The target is a SnoaL-like domain-containing protein from Actinomycetes.

Target sequence: MPRTPEEEATAALAMRAVLLMPDGSAADFAALYAPDAVNREAVAEPPECRALGPTAFHATARWLRSAFADLTFPVDDVVVDGEVAVTLGEMAGRHTGSFTLWRPDGGLDRVLPATGRAFRVRHAHALRIRDGLVVEHWAYRDDVGHARQLGWLPPGPVYLLRSRLATASLRRQLLAGRETTGQQS

Starting minibinder: MFYGFIVDWIRFTEDVIEEAFSKLSKSGLPDLSPEELREAIRDYVKKAVEEFFEKQRLDRFSEKHREAMINQFVEDVLDSVLELYELSRLRLR

Predicted complex (target, then binder):
Amino acid sequence: MPRTPEEEATAALAMRAVLLMPDGSAADFAALYAPDAVNREAVAEPPECRALGPTAFHATARWLRSAFADLTFPVDDVVVDGEVAVTLGEMAGRHTGSFTLWRPDGGLDRVLPATGRAFRVRHAHALRIRDGLVVEHWAYRDDVGHARQLGWLPPGPVYLLRSRLATASLRRQLLAGRETTGQQS
Amino acid sequence: MFYGFIVDWIRFTEDVIEEAFSKLSKSGLPDLSPEELREAIRDYVKKAVEEFFEKQRLDRFSEKHREAMINQFVEDVLDSVLELYELSRLRLR
């Protein structure tokens, strides 16, 4: 079933959006995402990831890069239906940095310290594209498999202690930085 | 699935490990084999894991797959409790 030129463009933009995640620049994201683009997956991510537009999507990419070395998003296929494209593929990397999880109110919930383990999990991305720009993103990922491969599930008692200490440490750093900058929302 | 489940699981695991370890400590920590210690807390751990999975609304899995997941998580939690228990004994208490 051949795609129309419009469908091919939609597929190409979706592919590019996924492939920017490992190493795309702020300029790359600004060129691809609408100013009001919504990431429906930014639920447990840092607060800067939850805003609208390309800066927030770039923040998500930096968040993943800070936790995972050798980050890749191999794409096996792209399915297009109108303005929506779905990429089918994987997310892979190695857990070399701290992975942070955040509460709905924007506060730090948990730090999962590096385990050094590699992972490869199924990951599908849905992207809505209008006027040549991404306006909306949502996804499905094997989060249980991800956690098992990384040693988060089951966590050992020593790992749990490391996680508690790292969480307390980062929480203190965030509070100290907030006090020195005088940031107000 | 999303990372919120992972935080919930970590928190749940911490709570169950603490409670199971407390139960073993209150029993006077008899000189039991690892297998005997594991069996002493299995019913508690199994009930806790089953309760957690009911709250997670995993109704899309077949009953067979759901039971297999629960059984694996029970064994995972038991492993963690026994690891903590052995660590506490190495501190010569």

The structures and effects described here are a model's predictions, plausible but untested by experiment.

The first design makes the substitution F2W in the binder's N-terminal loop, where F2 only grazes target D143. It is predicted to stick about as well as the starting binder, which remains the template. The indole settles against D143, but the extra surface apparently earns little.

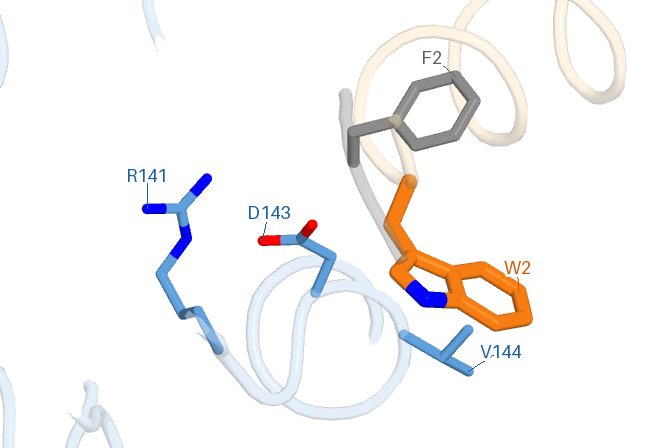
F2W beside target R141, D143 and V144, with the old side chain gray, the new one orange and target residues blue. In every panel, a dashed line is a polar contact in that particular model; a bond that most other predictions lack is treated as absent in the text.

Next come G4F in helix 1, where the glycine has no steady contact, and S80T in helix 3, where the serine hydrogen-bonds to the backbone of target P155. Predicted binding drops. The binder finds no reliable placement, so we cannot read its contacts or blame either substitution.

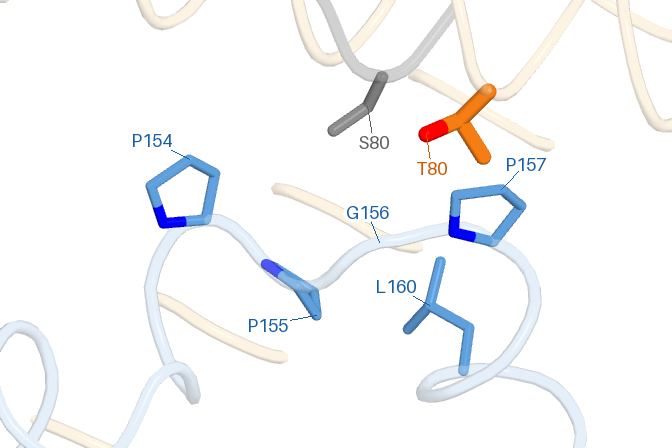
S80T with target P154, P155, G156 and P157.

Now S80T is paired with F2S, replacing the phenylalanine that brushes target D143. Binding-wise, this variant is predicted to be improved, and it becomes the template. S2 lies against target V43 and its backbone hydrogen-bonds to D143, while T80 keeps the bond to P155. A smaller residue may let the loop sit closer, though either substitution could be responsible.

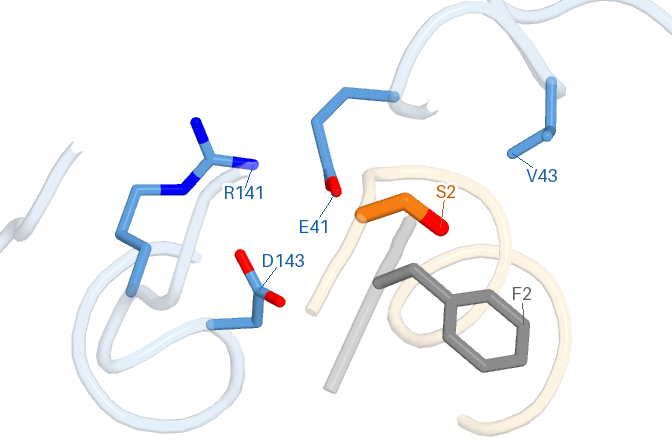
F2S with target E41, V43, R141 and D143.

I6Y and V77I alter a helix 1 isoleucine lying against target D143, A147 and W152, and a helix 3 valine that just reaches target P154. The binder is expected to stick far worse than the template. No dependable pose emerges; both side chains grow, so crowding is possible, but neither is tested alone here.

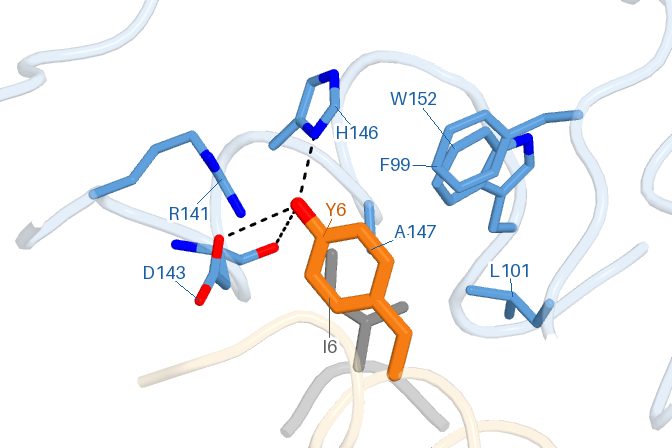
I6Y among target D143, H146, A147 and W152.

E14Q neutralizes a helix 1 glutamate that forms a salt bridge with target R110 and rests on L160. Computed binding drops. Glutamine keeps the L160 contact and hydrogen-bonds to R110. Since the shape hardly changes, the negative charge is probably what counts in this arginine-rich patch.

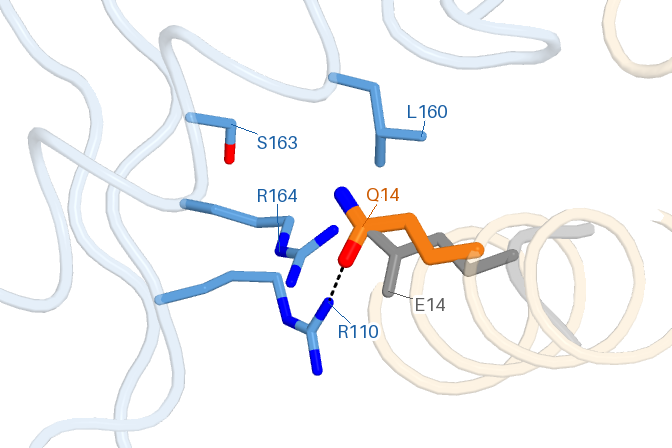
E14Q with target R110, L160 and R164.

G4F is then tried alone, at a glycine that now skims target V43 and A44. In the model, binding is impaired. The new ring reaches target P104, and that added contact does not explain the loss; perhaps the helix has little room for bulk here.

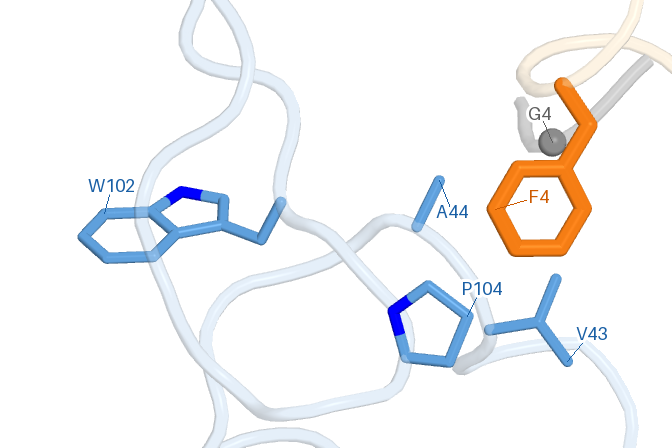
G4F near target V43, A44 and P104.

M1F and I10E change the first residue, whose backbone hydrogen-bonds to that of target A139, and a helix 1 isoleucine nestled against target R110 and L112. This binder is predicted to stick far worse. It adopts a different pose, with F1 among target W63, L64, M91, H123 and R141, and E10 salt-bridged to R110 and R164. F1 may be competing for the pocket used by binder Y3, or position 10 may need to stay nonpolar.

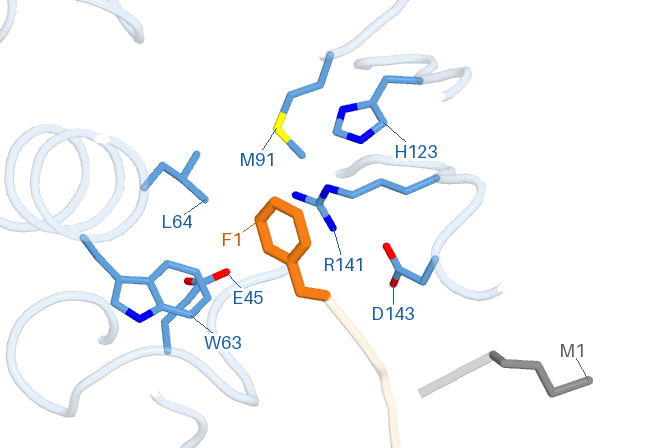
M1F with target W63, L64, M91, H123 and R141, the old binder laid onto the new pose.

M1L replaces the same methionine, with its backbone link to target A139. Predicted binding stays about level, and the template is kept. Leucine makes only glancing contact with target D143 and V144, so the lost hydrogen bond seems dispensable.

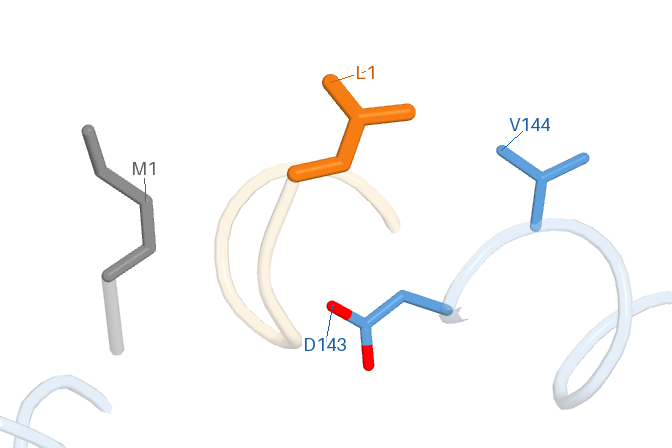
M1L near target D143 and V144, the old binder laid onto the new pose.

S2E and E14W replace the serine beside target V43 and D143 and the glutamate paired with target R110. The variant's modelled binding is impaired. E2 moves against target E41, W138 and A139, while W14 spreads over R110, L112, P155, Y159, L160 and S163 and hydrogen-bonds to the W152 backbone. As with E14Q, losing the salt bridge may be the cost, although S2E could contribute.

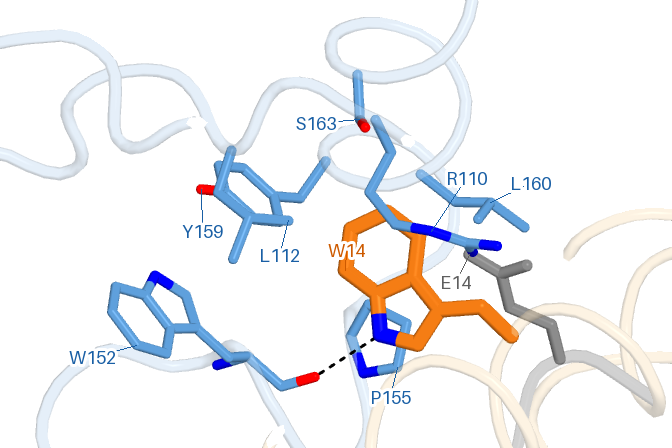
E14W with target R110, L112, W152, P155, Y159 and L160.

Y3M comes with E83N. In helix 1, Y3 sits in a pocket of target W63, L64, F99, L101, R141 and H146, hydrogen-bonding to the histidine; in helix 3, E83 leans on target P157. The binder is expected to stick far worse. The pose shifts, M3 keeps F99 and L101 but otherwise turns to D143 and W152, and N83 scarcely reaches P157. I suspect the loss of the aromatic ring, but this pair cannot prove it.

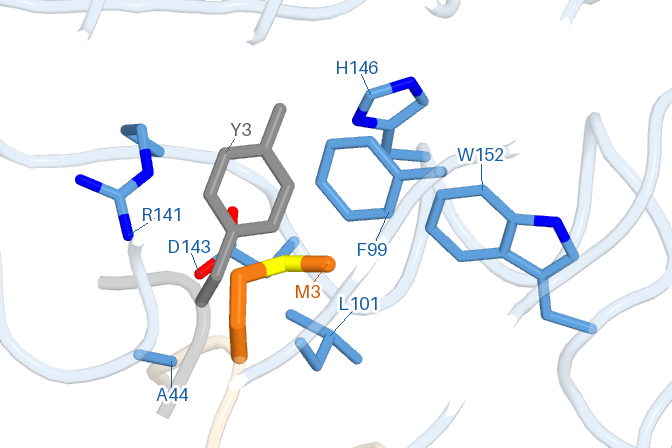
Y3M with target F99, L101, R141, D143, H146 and W152.

I6V trims one carbon from the isoleucine against target D143, A147 and W152. Predicted binding drops. Valine keeps A147 and W152 but lets go of D143, and binder I10 loses target L112. The shorter side chain probably underfills the site.

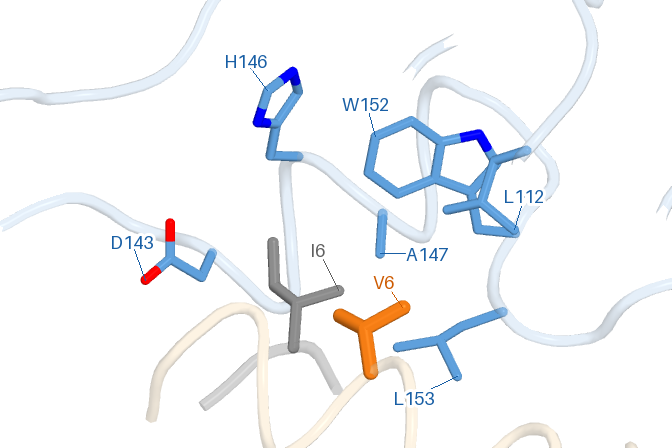
I6V with target L112, D143, A147 and W152.

V7K and D76F replace a helix 1 valine touching target L101 and a helix 3 aspartate that bridges to target R148 and rests on P154. Binding-wise, the prediction is essentially unchanged, and neither is retained. K7 stretches along target A44, L101 and D109. F76 covers P154 and P155, but the salt bridge goes, as does binder T80's hydrogen bond. Gains and losses may simply cancel.

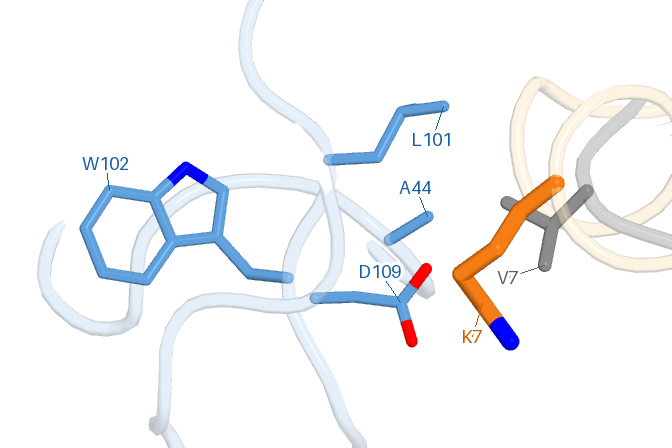
V7K with target A44, L101 and D109.

I6Y now appears alone, again in the site formed by target D143, A147 and W152. This binder is predicted to stick far worse. The tyrosine hydrogen-bonds to target D143 and H146, while binder Y3 loses its own bond to H146. The larger residue seems to intrude on its neighbor, which could also account for the earlier result with V77I.

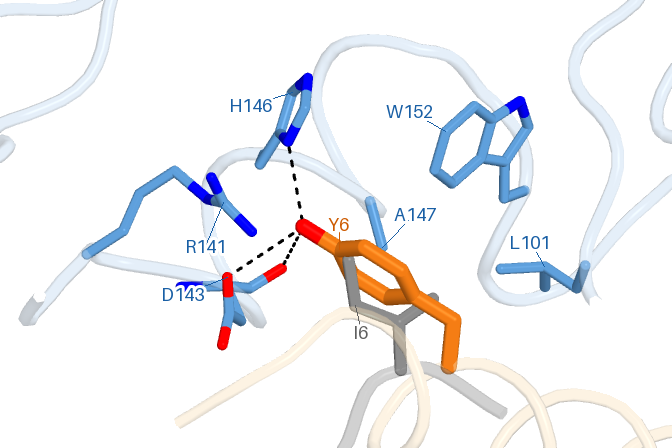
I6Y with target D143, H146, A147 and W152.

Y3D puts a short acid in place of the tyrosine that fills the pocket around target W63, F99 and H146. Computed binding drops steeply. Aspartate touches only target A44, and binder I6 comes off A147. Together with Y3M, this suggests that the tyrosine anchors helix 1.

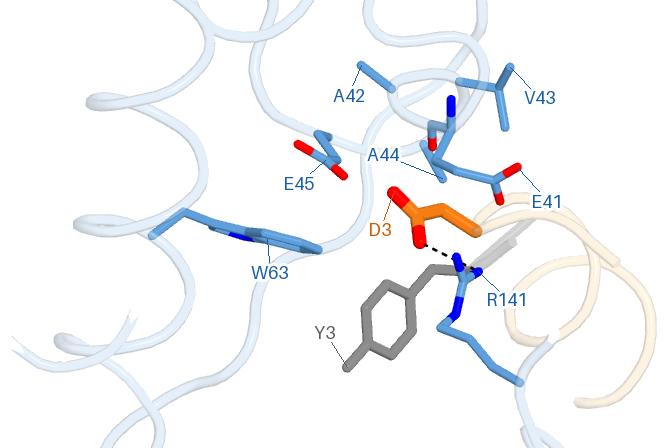
Y3D near target A44, W63 and R141.

I17M changes a helix 1 isoleucine that only just meets target P155. Predicted binding is greatly improved, and this design becomes the template. Methionine lies against target P157 and L160; its longer, flexible chain probably reaches a nonpolar patch that the branched isoleucine could not. Farther along the helix, binder Y3 picks up target W152 as I6 relinquishes it and D143.

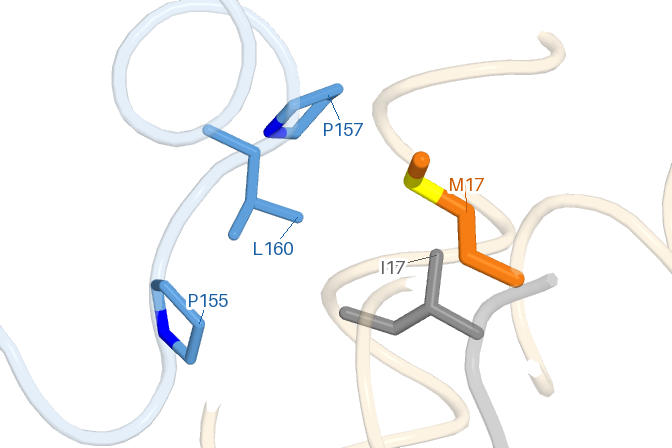
I17M with target P155, P157 and L160.

I6V is revisited on this template, where I6 rests only on target A147. The binder is expected to stick worse. Valine keeps that contact, so the contacts offer no clear explanation, though looser packing would fit the earlier result.

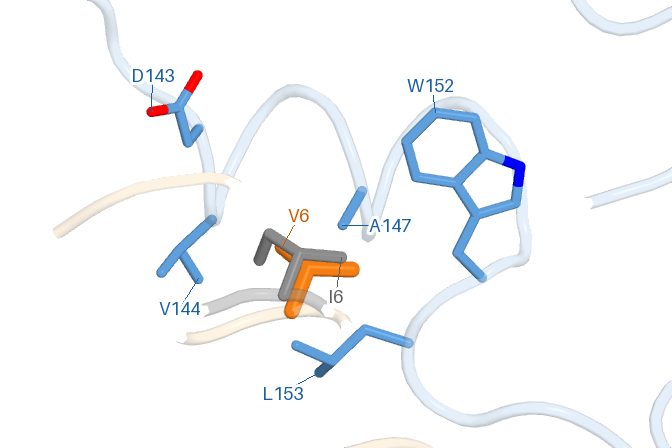
I6V with target D143, A147 and W152.

I6V is then combined with V7T, changing the residues against target A147 and against target L101 and R110, respectively. Modelled binding drops. V6 trades A147 for W152, and the more polar T7 only brushes L101 and D109. Because I6V alone is already unfavorable, the threonine's share is uncertain.

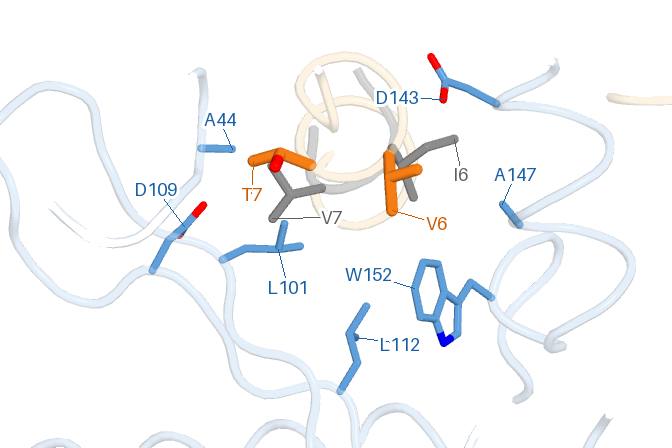
I6V and V7T with target L101, D109, A147 and W152.

W9F shrinks a helix 1 aromatic that rests on target L153. Predicted binding is about unchanged, and the template stands. Phenylalanine keeps the contact, suggesting that a single ring is enough to cover this leucine.

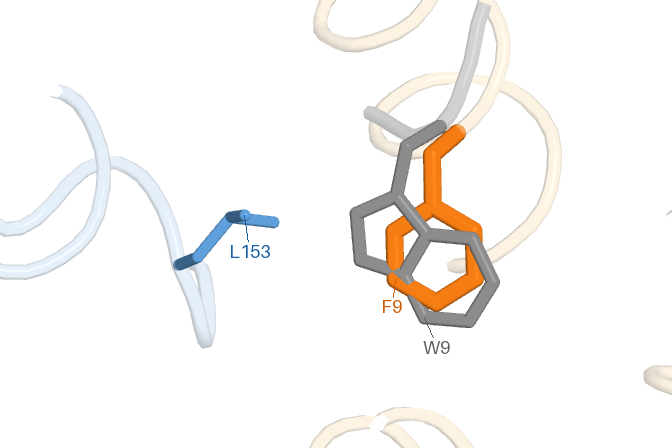
W9F against target L153.

The best design carries F2S, I17M and S80T, and is predicted to bind far better than the starting binder, with a confidently modelled interface.

Final sequence: MSYGFIVDWIRFTEDVMEEAFSKLSKSGLPDLSPEELREAIRDYVKKAVEEFFEKQRLDRFSEKHREAMINQFVEDVLDTVLELYELSRLRLR

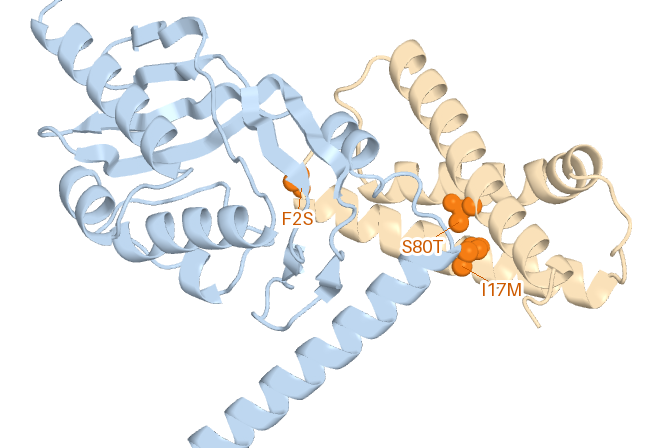
The final complex, with the target pale blue, the binder pale orange and side chains that differ from the start as orange spheres.

The predictions favor a binder anchored by helix 1. Position 3 wants tyrosine, with its ring among target W63, F99, L101 and W152 and hydrogen bonds to R141 and H146. Position 6 prefers isoleucine against target A147, over both the smaller valine and the bulkier tyrosine. Position 14 favors glutamate facing target R110 and R164, and methionine at 17, reaching target P157 and L160, gives the clearest single gain. Either tryptophan or phenylalanine serves at position 9.

In support, binder R11 and E18 pair with target D109 and R164, and helix 3 follows the target's L153 to P157 loop with F73, D76, T80, E83 and L84. These roles rest on the modelled contacts, as none was tested in isolation, and S2 and T80 are favored as a pair. The predictions argue against bulk at position 4, removing the charge at 14, and anything that displaces Y3, even when the replacement makes attractive contacts of its own.